User: Here are the target, DNA polymerase subunit beta from Verrucomicrobiota (possibly just one domain), and a minibinder.

Target: MLIDDRFKANAHDLCKQFGISRLYVFGSIARGEETHRSDIDFLAEFDTPSPATMPERYLGFIEEAQKRFDRPVQLMTPRMIRNPHLKRSIERDLTVIHE

Starting binder: NKESYFVYLLANGKAAVDKFFKKFLKKLRYYRKAKKELKKKKKKGKMSKADEKMEKRIDKLEKGAERFLKEYEDEFKDAEKKLKQ

Structure prediction before any mutation:
């Protein structure tokens, strides 16, 4: 099981580091369909988003998460999900990791 | 969101936003260059296990950077329109 206490602790640390108020997983991990090499799909709500800080926070999260979880990581924000059908599907599968 | 970017643009001006945009573009160019070098290794059959991991991870970073850049660019254009009204 990928989503265990250690996974959540690492995710909490990353959220503190990059200023994320709420973090979810979606996709195969959220549906329990993961393999040991599955990508992790995160959806993040950043606190106090600012054009001055967001480029480094967004990419920094991906970089550090890939190191910590030893897997490829995709990071989405609510605004990046433009397709209404995809948005609805993702919202149905969300698992809250940090809040 | 659009409100946060609009407020930032009003407070800091276009030049400050362009400065951060250039930094982001530097990272994107770095990821693209790293992908090119890995592609050369792959063609020669010299990919290590670490290279295979890097390929997948750099692809995520490149796609993430491109996605964020497009979203940021759209907000910037919207903010410019509002300032001209």
């Amino acid at each position: 099981m990928l989503i265990d206490d250690r996974f959540k602790a690492n995710a909490h640390d990353l959220c503190k580091q990059f200023g994320i108020s709420r973090l979810y997983v979606f996709g195969s991990i959220a549906r329990g369909e993961e393999t040991h090499r599955s990508d992790i799909d995160f959806l993040a709500e950043f606190d106090t988003p600012s054009p001055a800080t967001m480029p480094e926070r967004y990419l920094g999260f991906i970089e550090e998460a890939q190191k910590r979880f030893d897997r490829p990581v995709q990071l989405m924000t609510p605004r990046m999900i433009r397709n209404p059908h995809l948005k609805r599907s993702i919202e149905r599968d969300l698992t809250v990791i940090h809040e | 969101n659009k409100e946060s970017y609009f407020v930032y643009l009003l407070a800091n001006g276009k030049a400050a936003v362009d400065k951060f945009f250039k930094k982001f573009l530097k990272k994107l160019r770095y990821y693209r260059k790293a992908k090119k070098e890995l592609k050369k290794k792959k063609k020669k059959g010299k990919m290590s296990k670490a290279d295979e991991k890097m390929e997948k991870r750099i692809d995520k970073l490149e796609k993430g950077a491109e996605r964020f850049l497009k979203e940021y660019e759209d907000e910037f254009k919207d903010a410019e329109k509002k300032l001209k009204q």

Where do they meet?

Model: The binder's second and third helices cover a hydrophobic patch that includes the target's Pro55, Tyr58, Leu59, Ile62 and Met80. Around it lie the target's acidic Asp39, Glu56, Glu63 and Asp70 and its basic Arg79 and Arg82. All structures and outcomes here are model predictions, not measurements.

User: The first substitution in the binder is alanine 79 to threonine. How does that mutant compare with the starting design?

Model: It is predicted to bind better, so it becomes the best design so far. Neither side chain, in the third helix, holds a target contact. The binder's Lys27 gains a salt bridge with target Glu63, but any link is indirect.

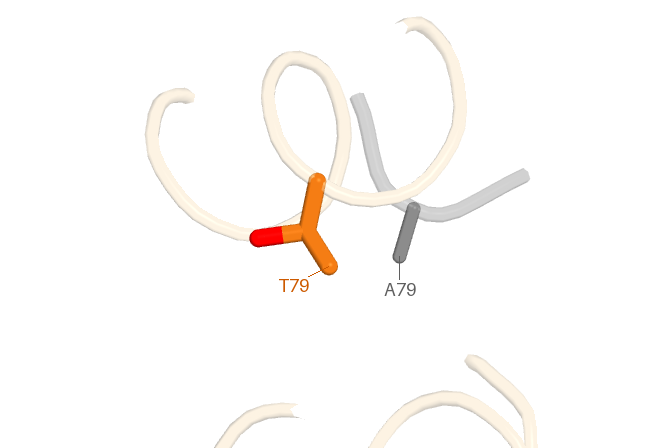
Alanine 79 to threonine, old side chain gray and new orange, with no target residue (blue in close-ups) near enough to draw. Throughout, dashed lines are the polar contacts of just the one model drawn; the text follows the consensus of the predictions, so the two can differ.

User: What is the expected effect of leucine 28 to phenylalanine?

Model: It is expected to diminish binding. This second-helix position has no steady target contact either way. The binder's Arg57 loses a hydrogen bond to the backbone of target Asp70 and the first helix gains some packing, which leaves the cause unclear.

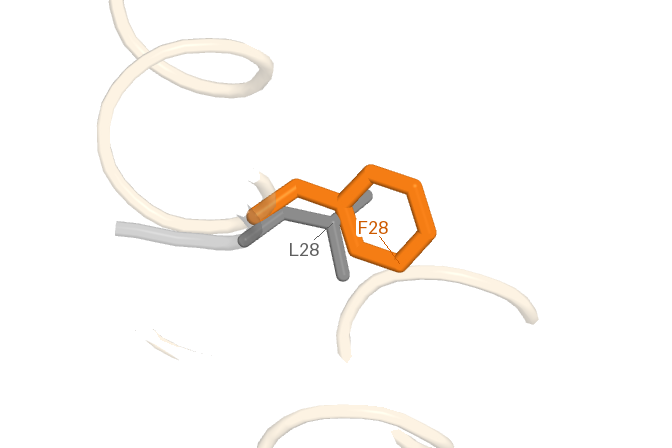
Leucine 28 to phenylalanine, with no target residue near enough to draw.

User: Is arginine 57 to lysine likely to strengthen binding?

Model: No, it is predicted to be neutral. Lysine gives up the side-chain hydrogen bonds to the target's backbone but still packs against its Gln66, Asp70 and Arg71 and pairs with Asp70. A long, positive side chain seems sufficient.

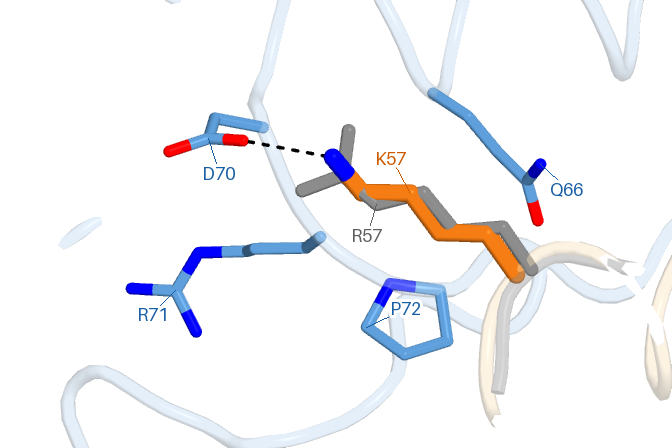
Arginine 57 to lysine beside target Gln66, Asp70 and Arg71.

User: Better or worse with tyrosine 31 to leucine, leucine 61 to alanine and glutamate 71 to histidine together?

Model: Much worse in the prediction. Leu31 loses tyrosine's packing on target Leu59 and hydrogen bond to Glu63. Ala61 only grazes the target, where leucine rested on its Ile62 and Glu63, while His71 still lies against target Arg79 and Met80. Thinner packing is a plausible cause, though no substitution is isolated.

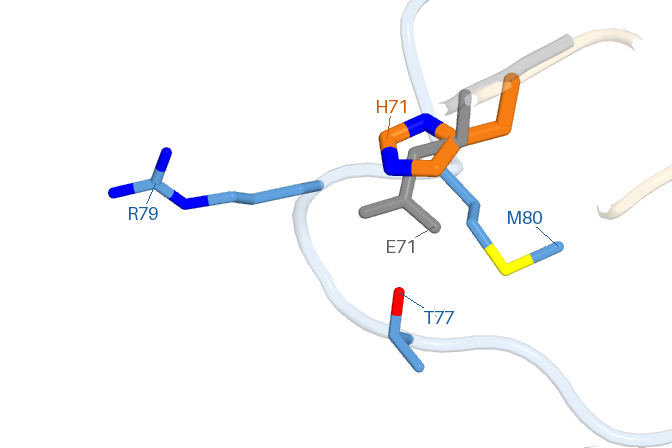
Glutamate 71 to histidine near target Thr77, Arg79 and Met80.

User: What should I expect from glycine 64 to glutamate, glutamate 71 to methionine and glutamate 75 to tyrosine?

Model: A large predicted loss, with no reliable placement on the target. Gly64 sits close to the target's Tyr58 and Ile62, where glutamate may not fit, and both replaced glutamates lie against target Arg79. Any of these could contribute.

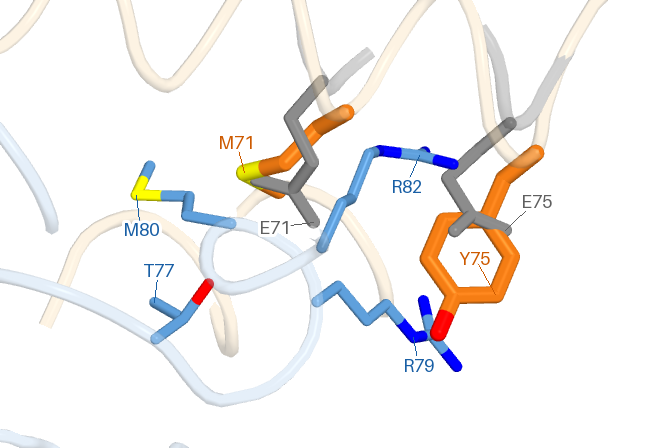
Glutamate 71 to methionine and glutamate 75 to tyrosine, overlaid on the earlier pose near target Arg79, Met80 and Arg82.

User: Is arginine 67 to lysine likely to help?

Model: No, it is predicted to weaken binding. Lysine keeps the packing on target Met76 and Met80 and adds a hydrogen bond to Gln74. However, binder Phe68 leaves target Pro55, and binder Arg57 loses its bond to the Asp70 backbone. Those losses may outweigh the gain.

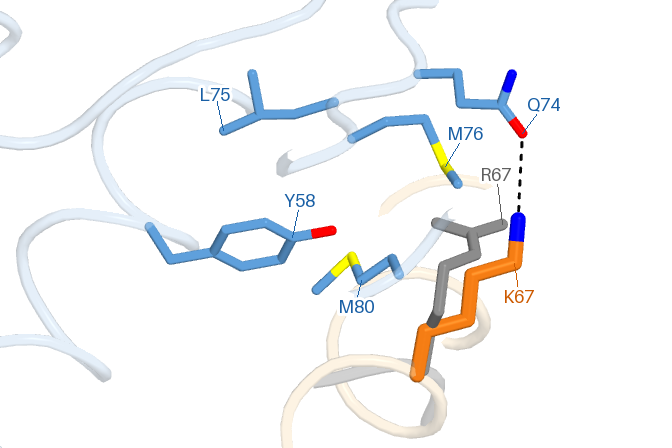
Arginine 67 to lysine near target Gln74, Met76 and Met80.

User: Does leucine 61 to valine bind better or worse?

Model: Worse; modelled binding drops. Valine merely brushes the target's Ile62 and Glu63, and binder Tyr31 comes off target Leu59. As with alanine, the side chain seems too short to fill the space.

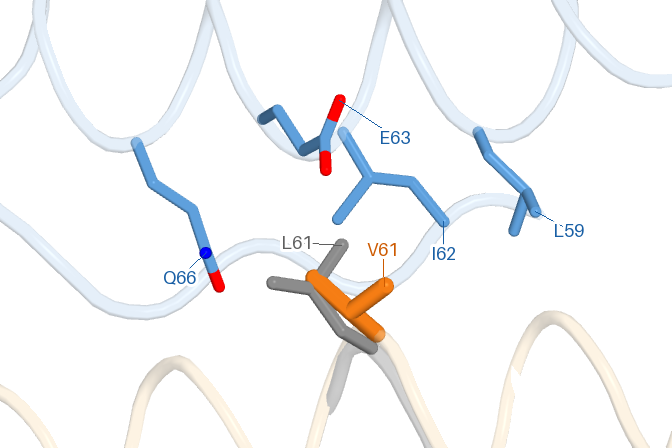
Leucine 61 to valine facing target Leu59, Ile62, Glu63 and Gln66.

User: What is expected of phenylalanine 24 to tyrosine, arginine 57 to glutamate and glutamate 75 to phenylalanine?

Model: Sharply diminished binding is expected, and the model finds no convincing pose. Glu57 would face the like-charged target Asp70, Phe75 removes an acid beside target Arg79, and Tyr24 brings a hydroxyl to the hydrophobic patch. Their shares cannot be separated.

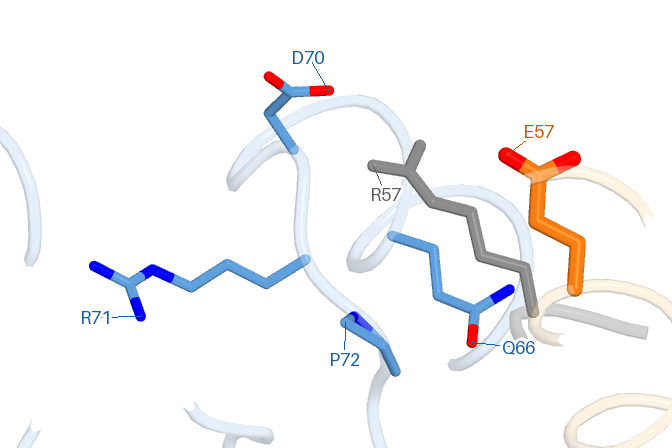
Arginine 57 to glutamate, overlaid on the earlier pose beside target Gln66, Asp70 and Arg71.

User: Is phenylalanine 24 to tyrosine alone likely to strengthen binding?

Model: No, the prediction is weaker binding. The ring still covers target Pro55 and Leu59, but binder Phe20 leaves target Ala52, and binder Lys27 loses its salt bridge to Glu63. Accommodating the hydroxyl may shift the second helix.

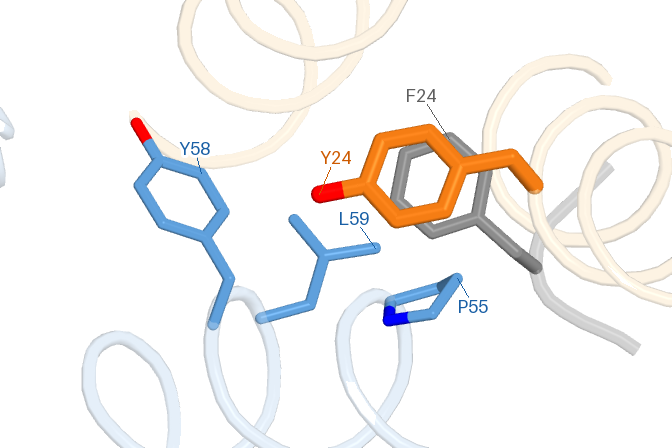
Phenylalanine 24 to tyrosine against target Pro55, Tyr58 and Leu59.

User: Is arginine 57 to glycine better or worse?

Model: Worse, as modelled. Only the main-chain hydrogen bond to target Gln66 survives. The packing and the salt bridge to target Asp70, which lysine preserves, are gone, and glycine may also loosen the helix.

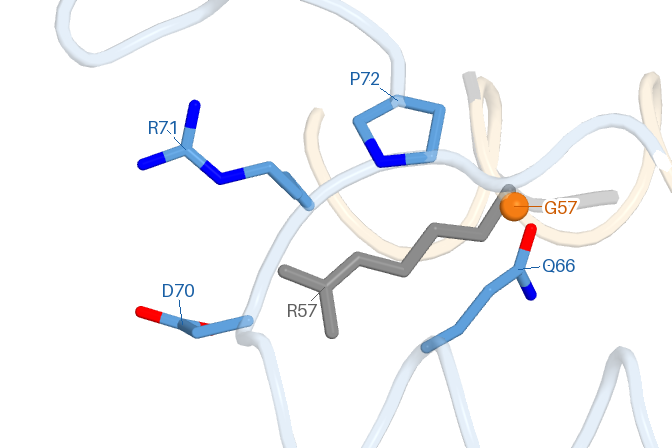
Arginine 57 to glycine beside target Gln66, Asp70 and Arg71.

User: What effect should asparagine 1 to aspartate have?

Model: Essentially none is expected. Neither residue at this end of the binder makes a lasting target contact.

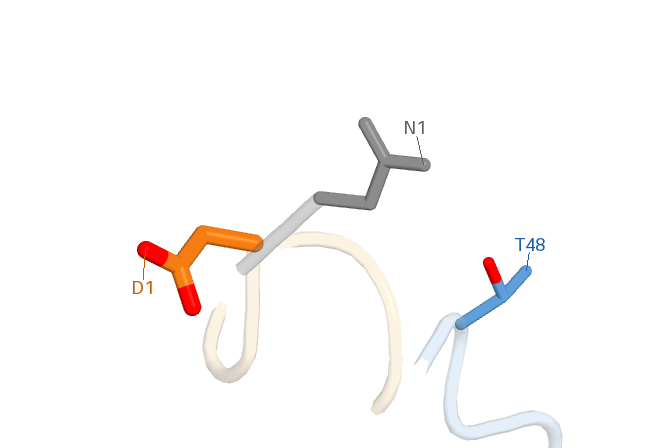
Asparagine 1 to aspartate near target Thr48.

User: Are tyrosine 31 to arginine, lysine 53 to asparagine and glutamate 75 to tyrosine likely to help?

Model: No, predicted binding is far weaker. Arg31 pairs with target Glu63 but gives up the packing on Leu59. Asn53 trades a salt bridge with target Asp70 for hydrogen bonds, and Tyr75 scarcely reaches target Arg79. Binder Phe24 and Lys27 also lose packing, so the second helix may be seated less well.

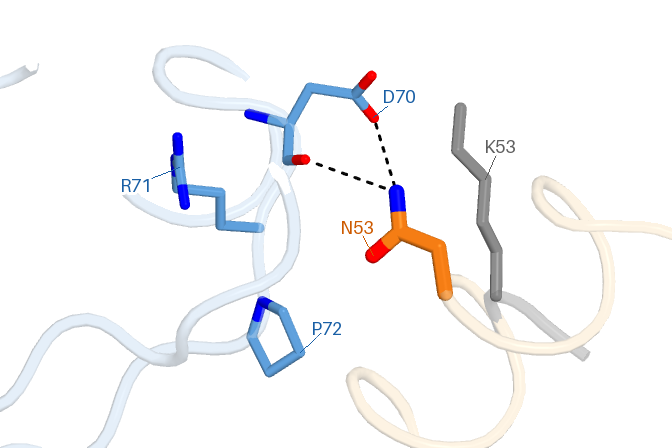
Lysine 53 to asparagine beside target Asp70, Arg71 and Pro72.

User: Does lysine 60 to tyrosine bind better or worse?

Model: Worse, by prediction. Tyrosine keeps the packing along target Pro72, Val73 and Gln74, but the salt bridge to target Asp39 becomes a hydrogen bond. That suggests the charge matters.

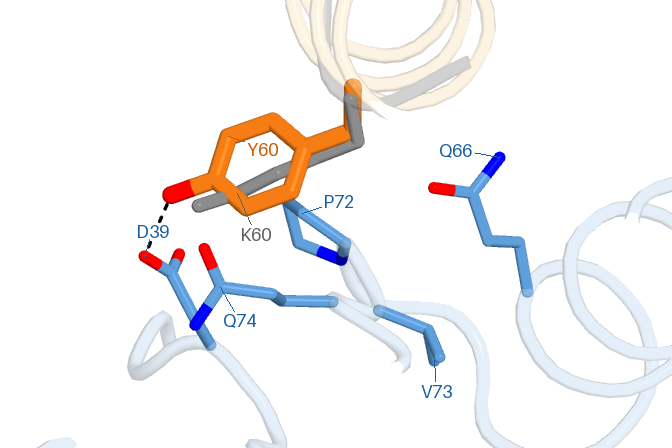
Lysine 60 to tyrosine near target Asp39, Pro72, Val73 and Gln74.

User: What is the expected effect of phenylalanine 68 to methionine?

Model: Little change is expected. Methionine misses target Pro55 but still packs on Met54, Tyr58 and Met80. Although some second-helix contacts lapse, a flexible hydrophobic chain apparently serves as well as the ring.

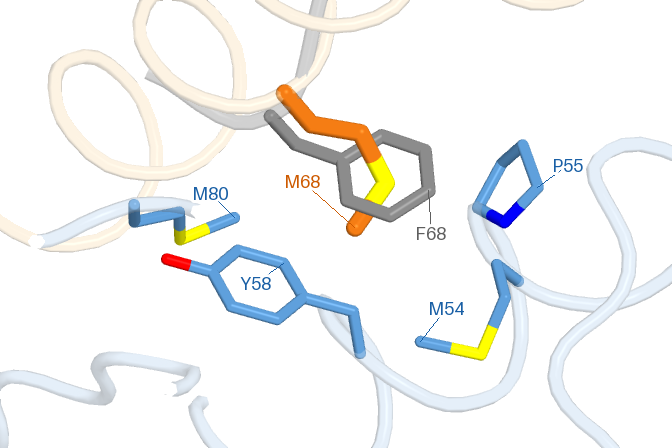
Phenylalanine 68 to methionine among target Met54, Pro55, Tyr58 and Met80.

User: Is phenylalanine 20 to leucine likely to strengthen binding?

Model: No, it is probably neutral, according to the model. Both residues rest on target Pro51 and Ala52, so the ring seems dispensable.

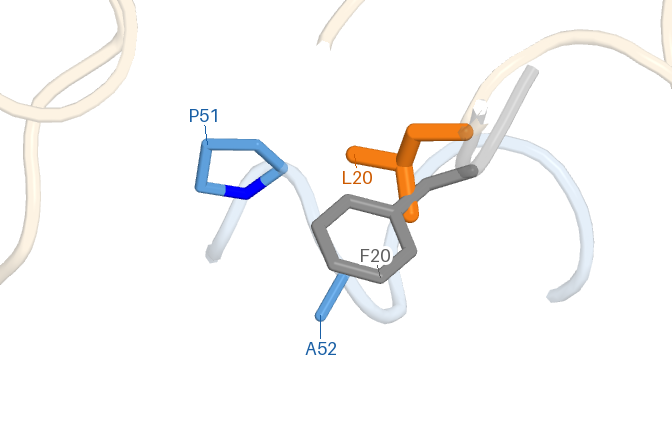
Phenylalanine 20 to leucine against target Pro51 and Ala52.

User: Better or worse with glutamate 71 to leucine?

Model: Worse; computed binding falls. Leucine still packs on target Arg79 and Met80, but this arginine-lined edge may prefer a polar partner. Binder Phe20 and Arg57 also lose contacts farther away.

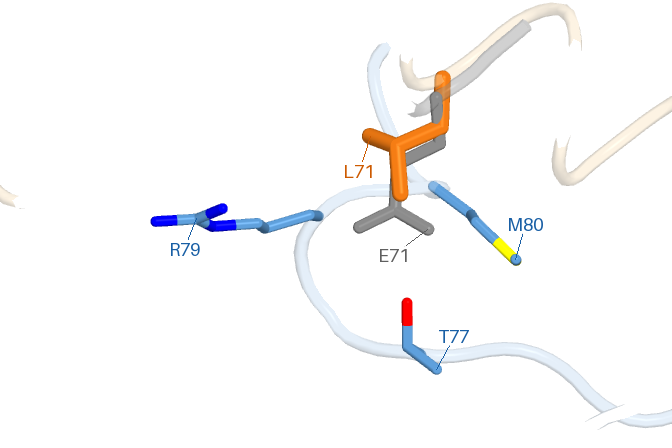
Glutamate 71 to leucine near target Thr77, Arg79 and Met80.

User: What should asparagine 1 to serine do?

Model: It is expected to leave binding about the same. Serine, like aspartate, has no steady contact with the target.

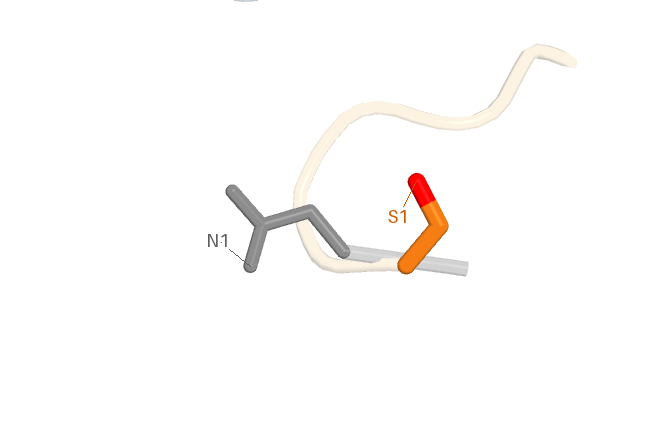
Asparagine 1 to serine, with the old binder overlaid on the new pose and no target residue near enough to draw.

User: Are phenylalanine 20 to histidine, lysine 23 to leucine and arginine 67 to glutamine likely to help?

Model: No, together they are predicted to be neutral. His20 leaves target Pro51 but packs on Ala52 and Thr53 and hydrogen-bonds to Glu56, which Leu23, like the lysine, only skims. Gln67 keeps target Met80 but loses Met76. Gains and losses may cancel.

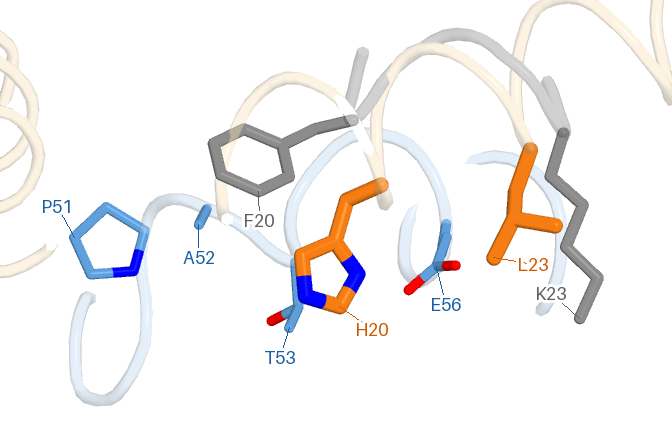
Phenylalanine 20 to histidine and lysine 23 to leucine near target Pro51, Ala52, Thr53 and Glu56.

User: Better or worse with valine 17 to isoleucine, phenylalanine 20 to alanine and glutamate 71 to asparagine?

Model: Better; predicted binding improves, making this mutant the best design so far. Ile17 extends from target Pro51 to Ala52, while Ala20 trades Pro51 for Pro55. Asn71 keeps its packing and adds hydrogen bonds to target Arg79 and Arg82. Binder Tyr72 now bonds to target Thr77 and packs on Arg79 and Met80. The fit may be closer, but no single substitution can take the credit.

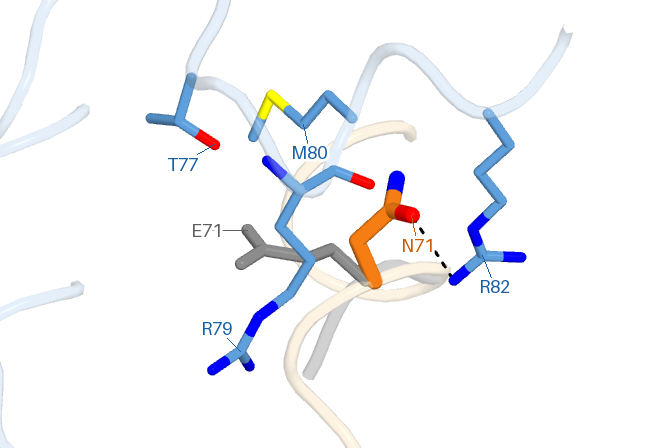
Glutamate 71 to asparagine near target Thr77, Arg79, Met80 and Arg82.

User: Which design is best overall?

Model: That last mutant, which carries threonine 79 forward and adds isoleucine 17, alanine 20 and asparagine 71. It is predicted to bind better than the start, with a confidently modelled interface.

Final binder: NKESYFVYLLANGKAAIDKAFKKFLKKLRYYRKAKKELKKKKKKGKMSKADEKMEKRIDKLEKGAERFLKNYEDEFKDTEKKLKQ

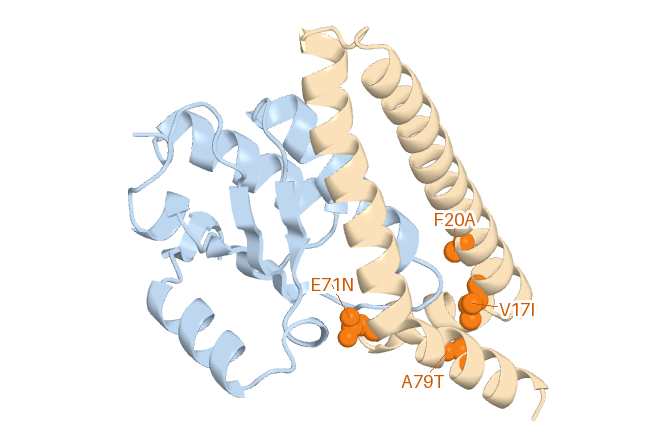
The final complex, target pale blue and binder pale orange, with side chains that differ from the start as orange spheres.

User: What does this target want from a binder?

Model: The predictions favor hydrophobic cover for its central patch: binder Phe24 on target Pro55 and Leu59, Leu61 on target Ile62, and phenylalanine or methionine at 68 against target Met54, Tyr58 and Met80. Binder Tyr31 supplies both packing and a hydrogen bond, though it is only ever changed in combination.

At the acidic rim they favor positive side chains: arginine or lysine at binder position 57 for target Asp70, and lysine at 60 for target Asp39. Near the target's Met76 and Met80, arginine at 67 fares better than lysine, and beside its Arg79 and Arg82 a polar residue at 71 looks preferable. Binder positions 1 and 20 appear tolerant.

They argue against shortening Leu61, adding a hydroxyl at 24, removing the charge at 57 or 60, and placing phenylalanine at 28 or leucine at 71. Glutamate at 64 and aromatic rings at 75 also warrant caution, although they appear only alongside other substitutions in mutants predicted to bind far more weakly.